# A helical minibinder for an Amphibacillus DUF2624 protein

The starting design is a 65-residue minibinder with two helices, set against a largely helical DUF2624 family protein from Amphibacillus, or possibly one domain of it.

Target: MNPIFKKVVRKKLTEVSPSELIIQAQDYQVELTQNQATQIVNMLKQKKLDPFKKTDLVKMLTFLEQITDQATVKKAKIILNQFIKQYDIAEWFY

Starting design: SYNVVIAFFIVLLRTIVDAYFEVRAAEGRPPTEEEKEAAKAFLRAAVPKFARELEEEEEEEEEEQ

Folding the sequences together gives this model.
Amino acid sequence: MNPIFKKVVRKKLTEVSPSELIIQAQDYQVELTQNQATQIVNMLKQKKLDPFKKTDLVKMLTFLEQITDQATVKKAKIILNQFIKQYDIAEWFY
Amino acid sequence: SYNVVIAFFIVLLRTIVDAYFEVRAAEGRPPTEEEKEAAKAFLRAAVPKFARELEEEEEEEEEEQ
């Protein structure tokens, strides 16, 4: 796994603005309020979380519980794991 | 609501793709047009599939128990 790539991803995640997130979501017909986008961005900035470390990715989803609900996040974690296997990207994680 | 979780998935995947192409360009191996199109197709397939699975599984499980 390329350590430079992981650093670039983490840097880019902390640089995303709420406006950029809203625009990116709109490309996929997903509507976010400004408040929702701000909460997601604030979560991305708060700690040096590594999305390629599975425990950190799970922590990111767990932070979203405050915005959504526990049942939604629990299901999202299961589907995320299935998705990683389906697209054969498990080697991205450590 | 599902939108927040879906939006997190969108930004994560989009950022991973952008970073991959940026590193390729910095190494003197910028992505081809075909690779850029393949990345767009991946994102357009992956995001709606993730959203659909969230919606379908929740409905079935709640109805049964």
């Amino acid at each position: 796994m390329n350590p430079i790539f992981k650093k670039v991803v983490r840097k880019k995640l902390t640089e995303v603005s709420p406006s950029e997130l809203i625009i990116q979501a709109q490309d996929y017909q997903v509507e976010l309020t400004q408040n929702q986008a701000t909460q997601i961005v604030n979560m991305l900035k708060q700690k040096k979380l590594d999305p390629f470390k599975k425990t950190d990715l799970v922590k990111m989803l767990t932070f979203l519980e405050q915005i959504t609900d526990q049942a939604t996040v629990k299901k999202a974690k299961i589907i995320l794991n299935q998705f990683i296997k389906q697209y054969d990207i498990a080697e991205w994680f450590y | 609501s599902y939108n927040v979780v879906i939006a997190f998935f969108i930004v994560l995947l989009r950022t991973i793709v952008d970073a991959y192409f940026e590193v390729r360009a910095a190494e003197g191996r910028p992505p081809t047009e075909e690779e850029k199109e393949a990345a767009k197709a991946f994102l357009r397939a992956a995001v709606p599939k993730f959203a659909r699975e969230l919606e379908e599984e929740e409905e079935e499980e709640e109805e049964e128990q």

Binder helix 1 makes most of the contacts, running from target V30, L32 and I40 past a hydrophobic patch around M60 to F5, V9 and K12. Helix 2 lies along the target's K75, I79, F83 and Y87. All structures and effects on binding are a prediction model's estimates, and none is measured.

Each candidate is built from, and compared with, the best design so far, called the reference. Substitutions always refer to the binder.

## The middle of helix 1 and its neighbors on helix 2

The first candidate is F8I/L43K. Binder F8 rests against target M43, L57, M60, L61 and L64, while L43 only grazes target Y28. Predicted affinity falls. I8 reaches just I40 and L64 on the target, K43 still grazes Y28, and binder R14 loses its salt bridge to target D27. Poorer filling of the hydrophobic patch is a likely cause, though the two substitutions are not separated.

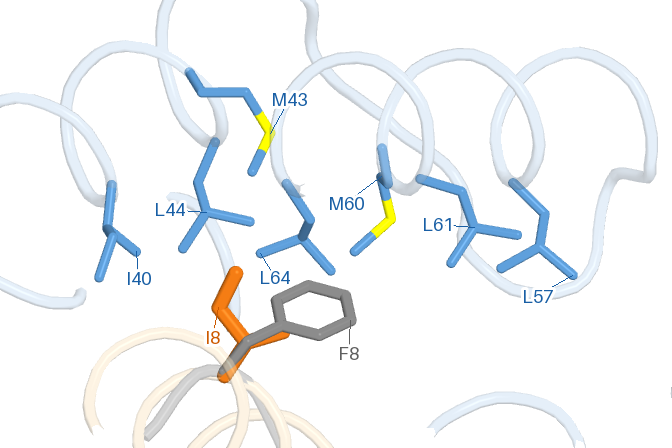
F8I among target I40, M43, L57, M60, L61 and L64, with the old side chain gray, the new one orange and target residues blue. Dashes in these pictures mark polar contacts in a single prediction; some don't hold up in repeat predictions, and the text doesn't count them.

E22K/L54V alters both helices. Binder E22 forms a salt bridge with target K12, and L54 lies against target K75, A76 and I79. The pair is predicted to bind far more weakly, and no reliable complex emerges. Lysine could repel target K12, and the shorter valine could leave a gap under helix 2; either or both may matter.

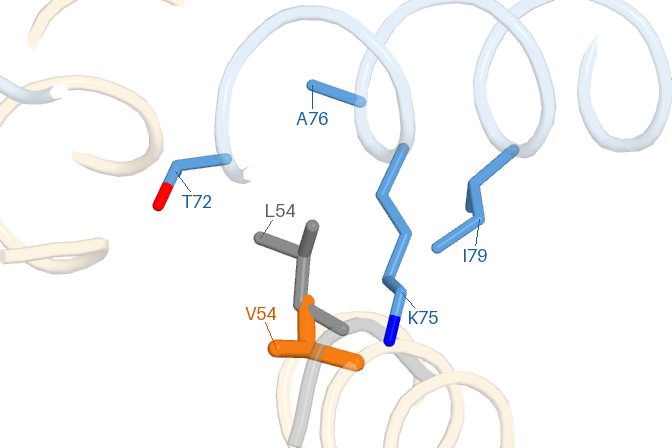
L54V overlaid on the reference pose, beside target T72, K75, A76 and I79.

F8Y adds a hydroxyl to the ring that sits among the target's methionines and leucines. Predicted affinity drops sharply, leaving the binder's placement uncertain. Burying a polar group here is probably costly, and the patch may have no room for it.

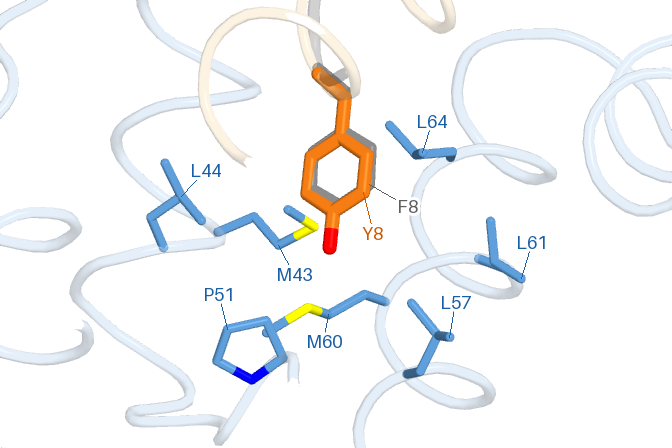
F8Y with target M43, L44, P51, L57, M60, L61 and L64.

L12Q replaces a leucine that contacts target P51. This candidate is predicted to bind more weakly. Glutamine only brushes target P51 and M60, and nearby binder F8 loses target L57 and L61. A polar amide seems a poor match for this nonpolar surface.

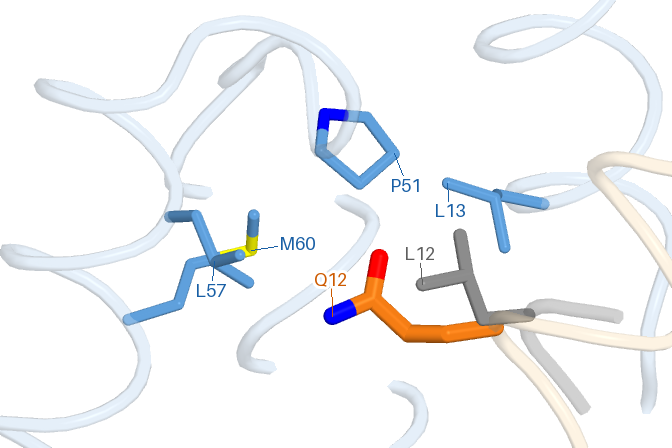
L12Q near target L13, P51, L57 and M60.

L12Y puts an aromatic ring in place of the same leucine beside target P51. Predicted affinity is much lower, with no dependable pose. Taken with glutamine, this suggests a site that suits a nonpolar side chain of moderate size.

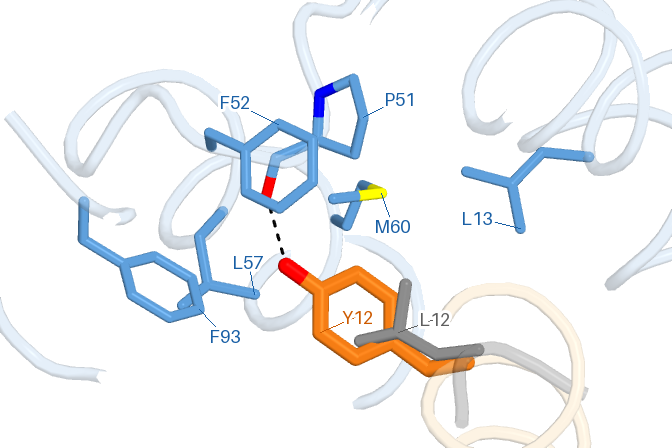
L12Y surrounded by target L13, P51, F52, L57, M60 and F93.

## The length of helix 2

In F42I/E58R, the original phenylalanine contacts target Y87 and the glutamate just reaches target K75. Predicted affinity is about the same. I42 has no consistent partner, and R58 lies against K75 despite their like charges. Binder K49 gains a hydrogen bond to target Q86. Neither original side chain looks essential, although opposing effects could cancel.

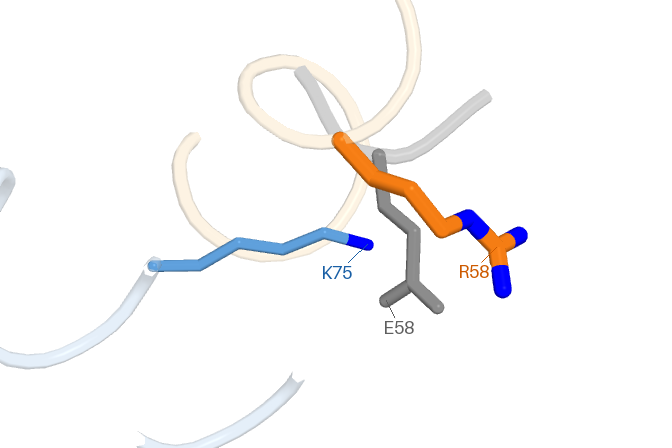
E58R next to target K75.

L12I/L54R changes two leucines, the first touching target P51 and the second target K75, A76 and I79. The candidate is far inferior by the score and has no trustworthy pose. Isoleucine's branching near the backbone may fit poorly, and arginine brings positive charge toward K75 and a nonpolar surface. Their shares of the loss are unknown.

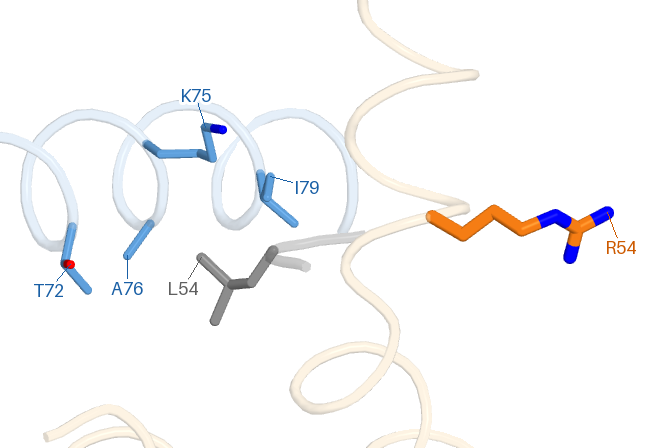
L54R overlaid on the reference pose, with target T72, K75, A76 and I79.

## Position 7 and the helix 2 surface

A7L enlarges an alanine that sits against target L32. Predicted affinity falls steeply, and the model cannot place the binder with confidence. The helix probably passes too close to the target here to admit leucine.

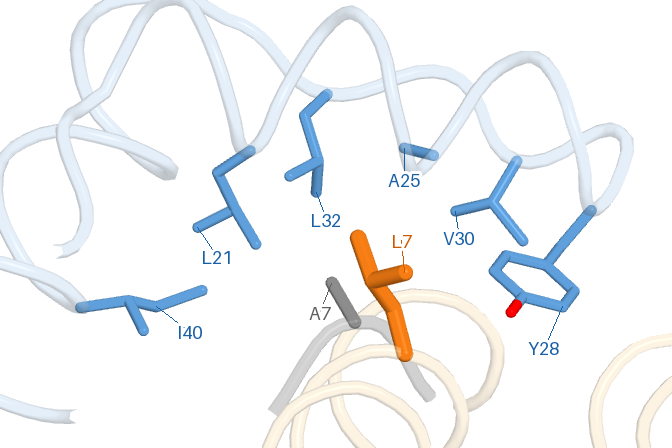
A7L among target L21, A25, Y28, V30, L32 and I40.

A45E adds a charge where the alanine has no lasting contact with the target. Predicted binding is essentially unchanged. Glutamate finds no partner either, so the position is probably exposed to solvent. The hydrogen bond from binder K49 to target Q86 appears again, without evident benefit.

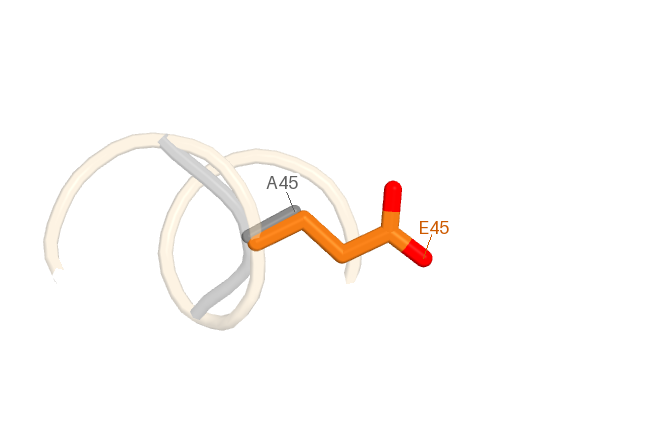
A45E, with no target residue close enough to be drawn.

E58Q removes the charge from the glutamate that grazes target K75. Predicted affinity holds level. Glutamine makes the same glancing contact, which suggests that negative charge here contributes little.

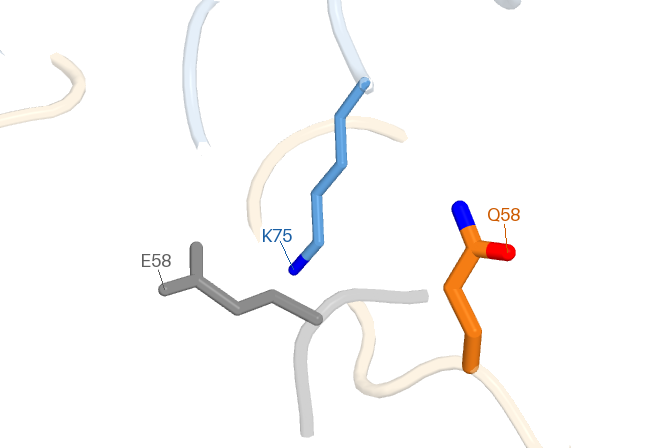
E58Q beside target K75, with the earlier binder overlaid on the new pose.

A7P swaps the alanine against target L32 for proline. It is predicted to bind much more weakly, and its pose is unresolved. Proline lacks a backbone amide hydrogen and may distort helix 1. Like leucine, it is also bulkier than alanine in what appears to be a tight spot.

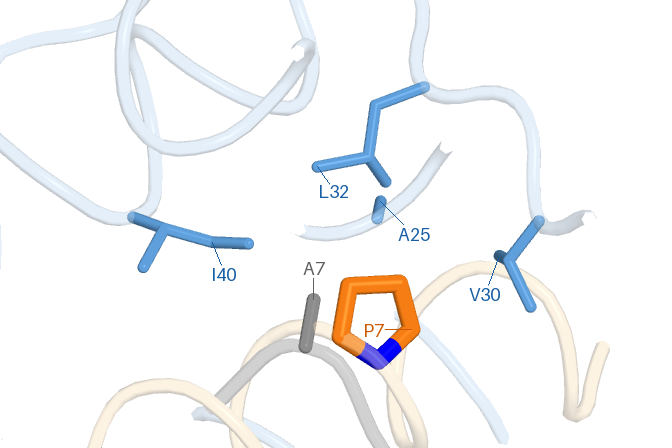
A7P with target A25, V30, L32 and I40.

E57R reverses the charge of a residue lying against target K75. The candidate is on a par with the reference by the score. Arginine contacts target I79 and hydrogen-bonds to Q82, while binder R14 loses its contacts with target Q24 and D27. These gains and losses may offset each other.

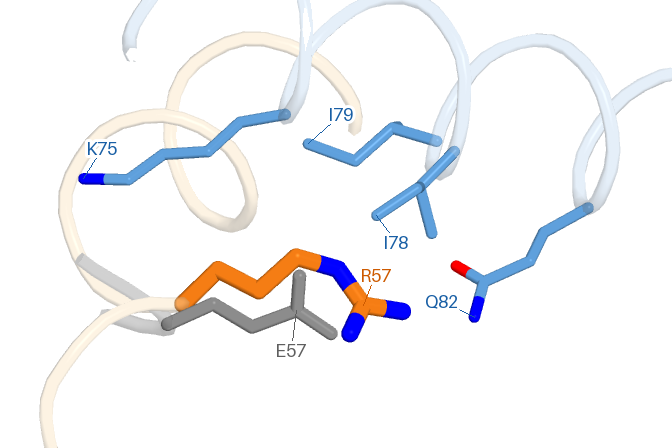
E57R near target K75, I78, I79 and Q82.

## Along helix 1

A19F introduces a ring where alanine nestles among target F5, V8, V9 and K12. Predicted affinity is far lower, and no credible arrangement is found. Alanine already touches the surrounding residues, so phenylalanine probably forces the helices apart.

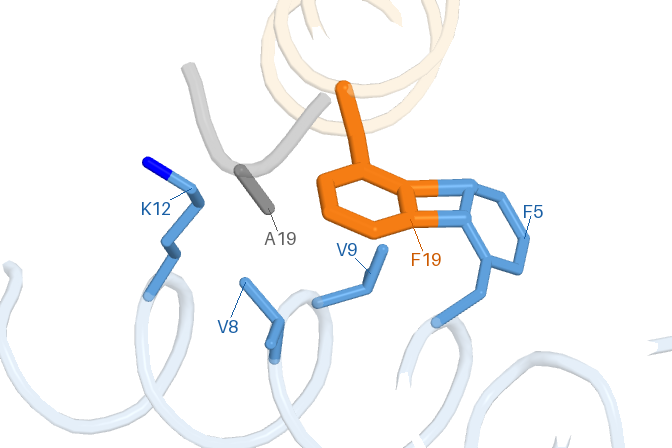
A19F facing target F5, V8, V9 and K12.

Y2I replaces a tyrosine near the binder's N terminus that leans on target T72. Predicted affinity hardly moves. Isoleucine makes only slight contact with T72, which binder V5 now touches. The aromatic ring seems dispensable.

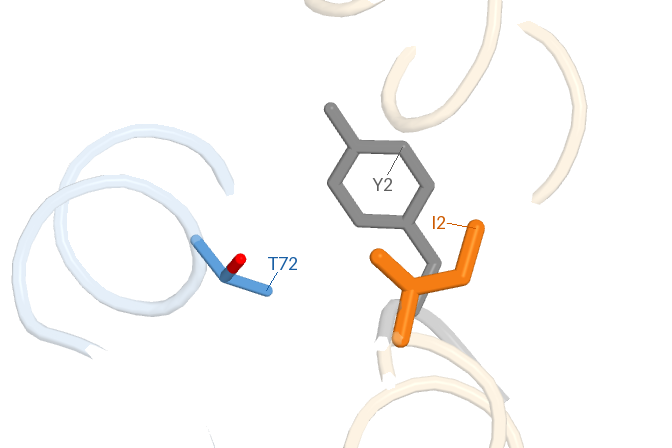
Y2I beside target T72.

I16G removes a side chain that contacts target F5, V9, F52 and W92. This candidate is predicted to bind far more tightly and becomes the reference. Glycine only skims the aromatic residues, but binder L12 gains target F52 and L80, and binder T15 also reaches F52. Some contacts of binder F8 and I10 are lost.

Glycine usually destabilizes a helix, so the gain suggests that isoleucine crowds this site and that removing it lets the neighboring residues settle against the target. A residue with many contacts can still be too large for its place.

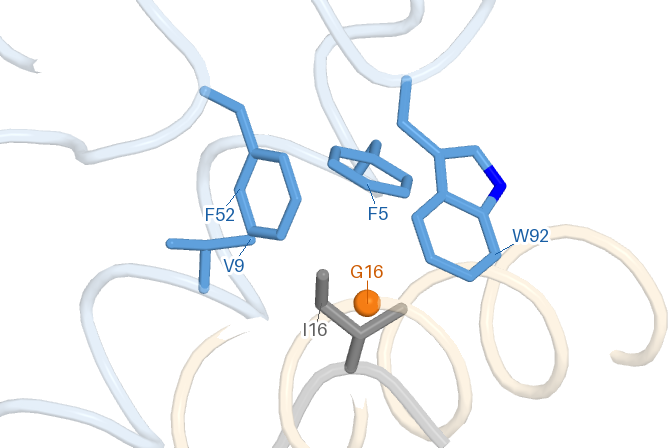
I16G with target F5, V9, F52 and W92.

## The far ends of the two helices

E57K/E58L is made with G16 in place. Of the two glutamates, E57 lies against target K75 and E58 barely reaches it. Predicted affinity rises, and both substitutions are carried into the new reference. K57 contacts target K75 and I79, while L58 covers T72 and K75. Binder L54 also gains target T72, which binder Y2 gives up.

Leucine and the hydrocarbon stem of lysine plausibly extend the nonpolar packing of helix 2. That would fit the earlier indifference to charge at these positions, but neither substitution is tested alone.

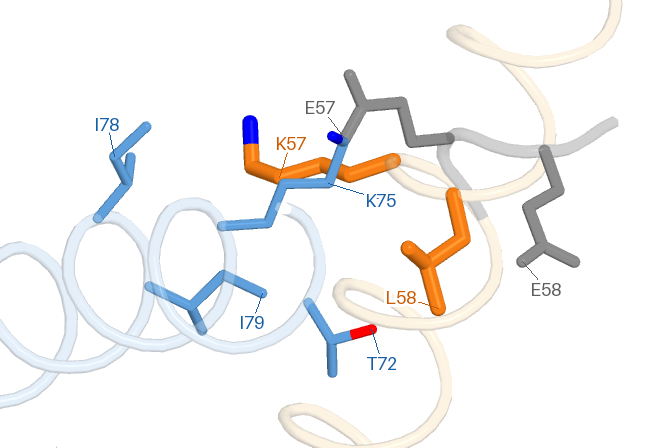
E57K/E58L alongside target T72, K75, I78 and I79.

E27Q neutralizes a helix 1 glutamate in marginal contact with target N2. Predicted affinity stays about the same, so the reference stands. Glutamine touches N2 just as lightly, and charge appears to matter little at this edge.

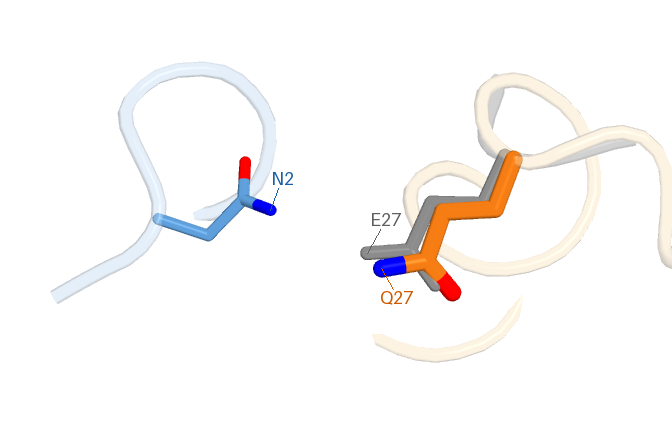
E27Q next to target N2.

## What the target favors

The best design overall carries I16G/E57K/E58L. It has a confidently modelled interface and is predicted to bind far more tightly than the starting design.

Final design: SYNVVIAFFIVLLRTGVDAYFEVRAAEGRPPTEEEKEAAKAFLRAAVPKFARELEEKLEEEEEEQ

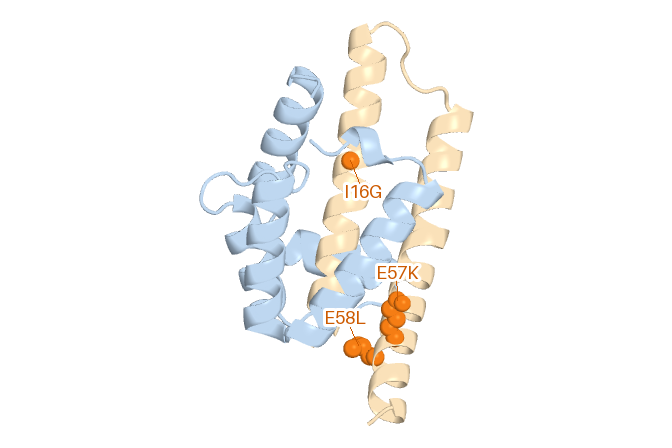
The whole final complex, with the target pale blue, the binder pale orange and side chains that differ from the start as orange spheres.

The predictions favor a helix 1 that alternates hydrophobic anchors with very small residues. Binder F8 fills the patch formed by target M43, L57, M60 and L64, and L12 meets target P51, F52 and L80. Alanine suits positions 7 and 19, and glycine is preferred to isoleucine at 16. The predictions argue against bulk at those three positions, proline at 7, tyrosine at 8 or 12, and glutamine at 12.

On helix 2, the favored arrangement sets F50, L54, K57 and L58 along target T72, K75, A76 and I79, with binder E61 forming a salt bridge to K75. Keeping L54 and E22 is the cautious choice, although they are only changed in pairs with large predicted losses. Binder positions 2, 27 and 45, and probably 42, tolerate the substitutions tried. Overall, the predictions reward close nonpolar fit more than changes of charge at the rim.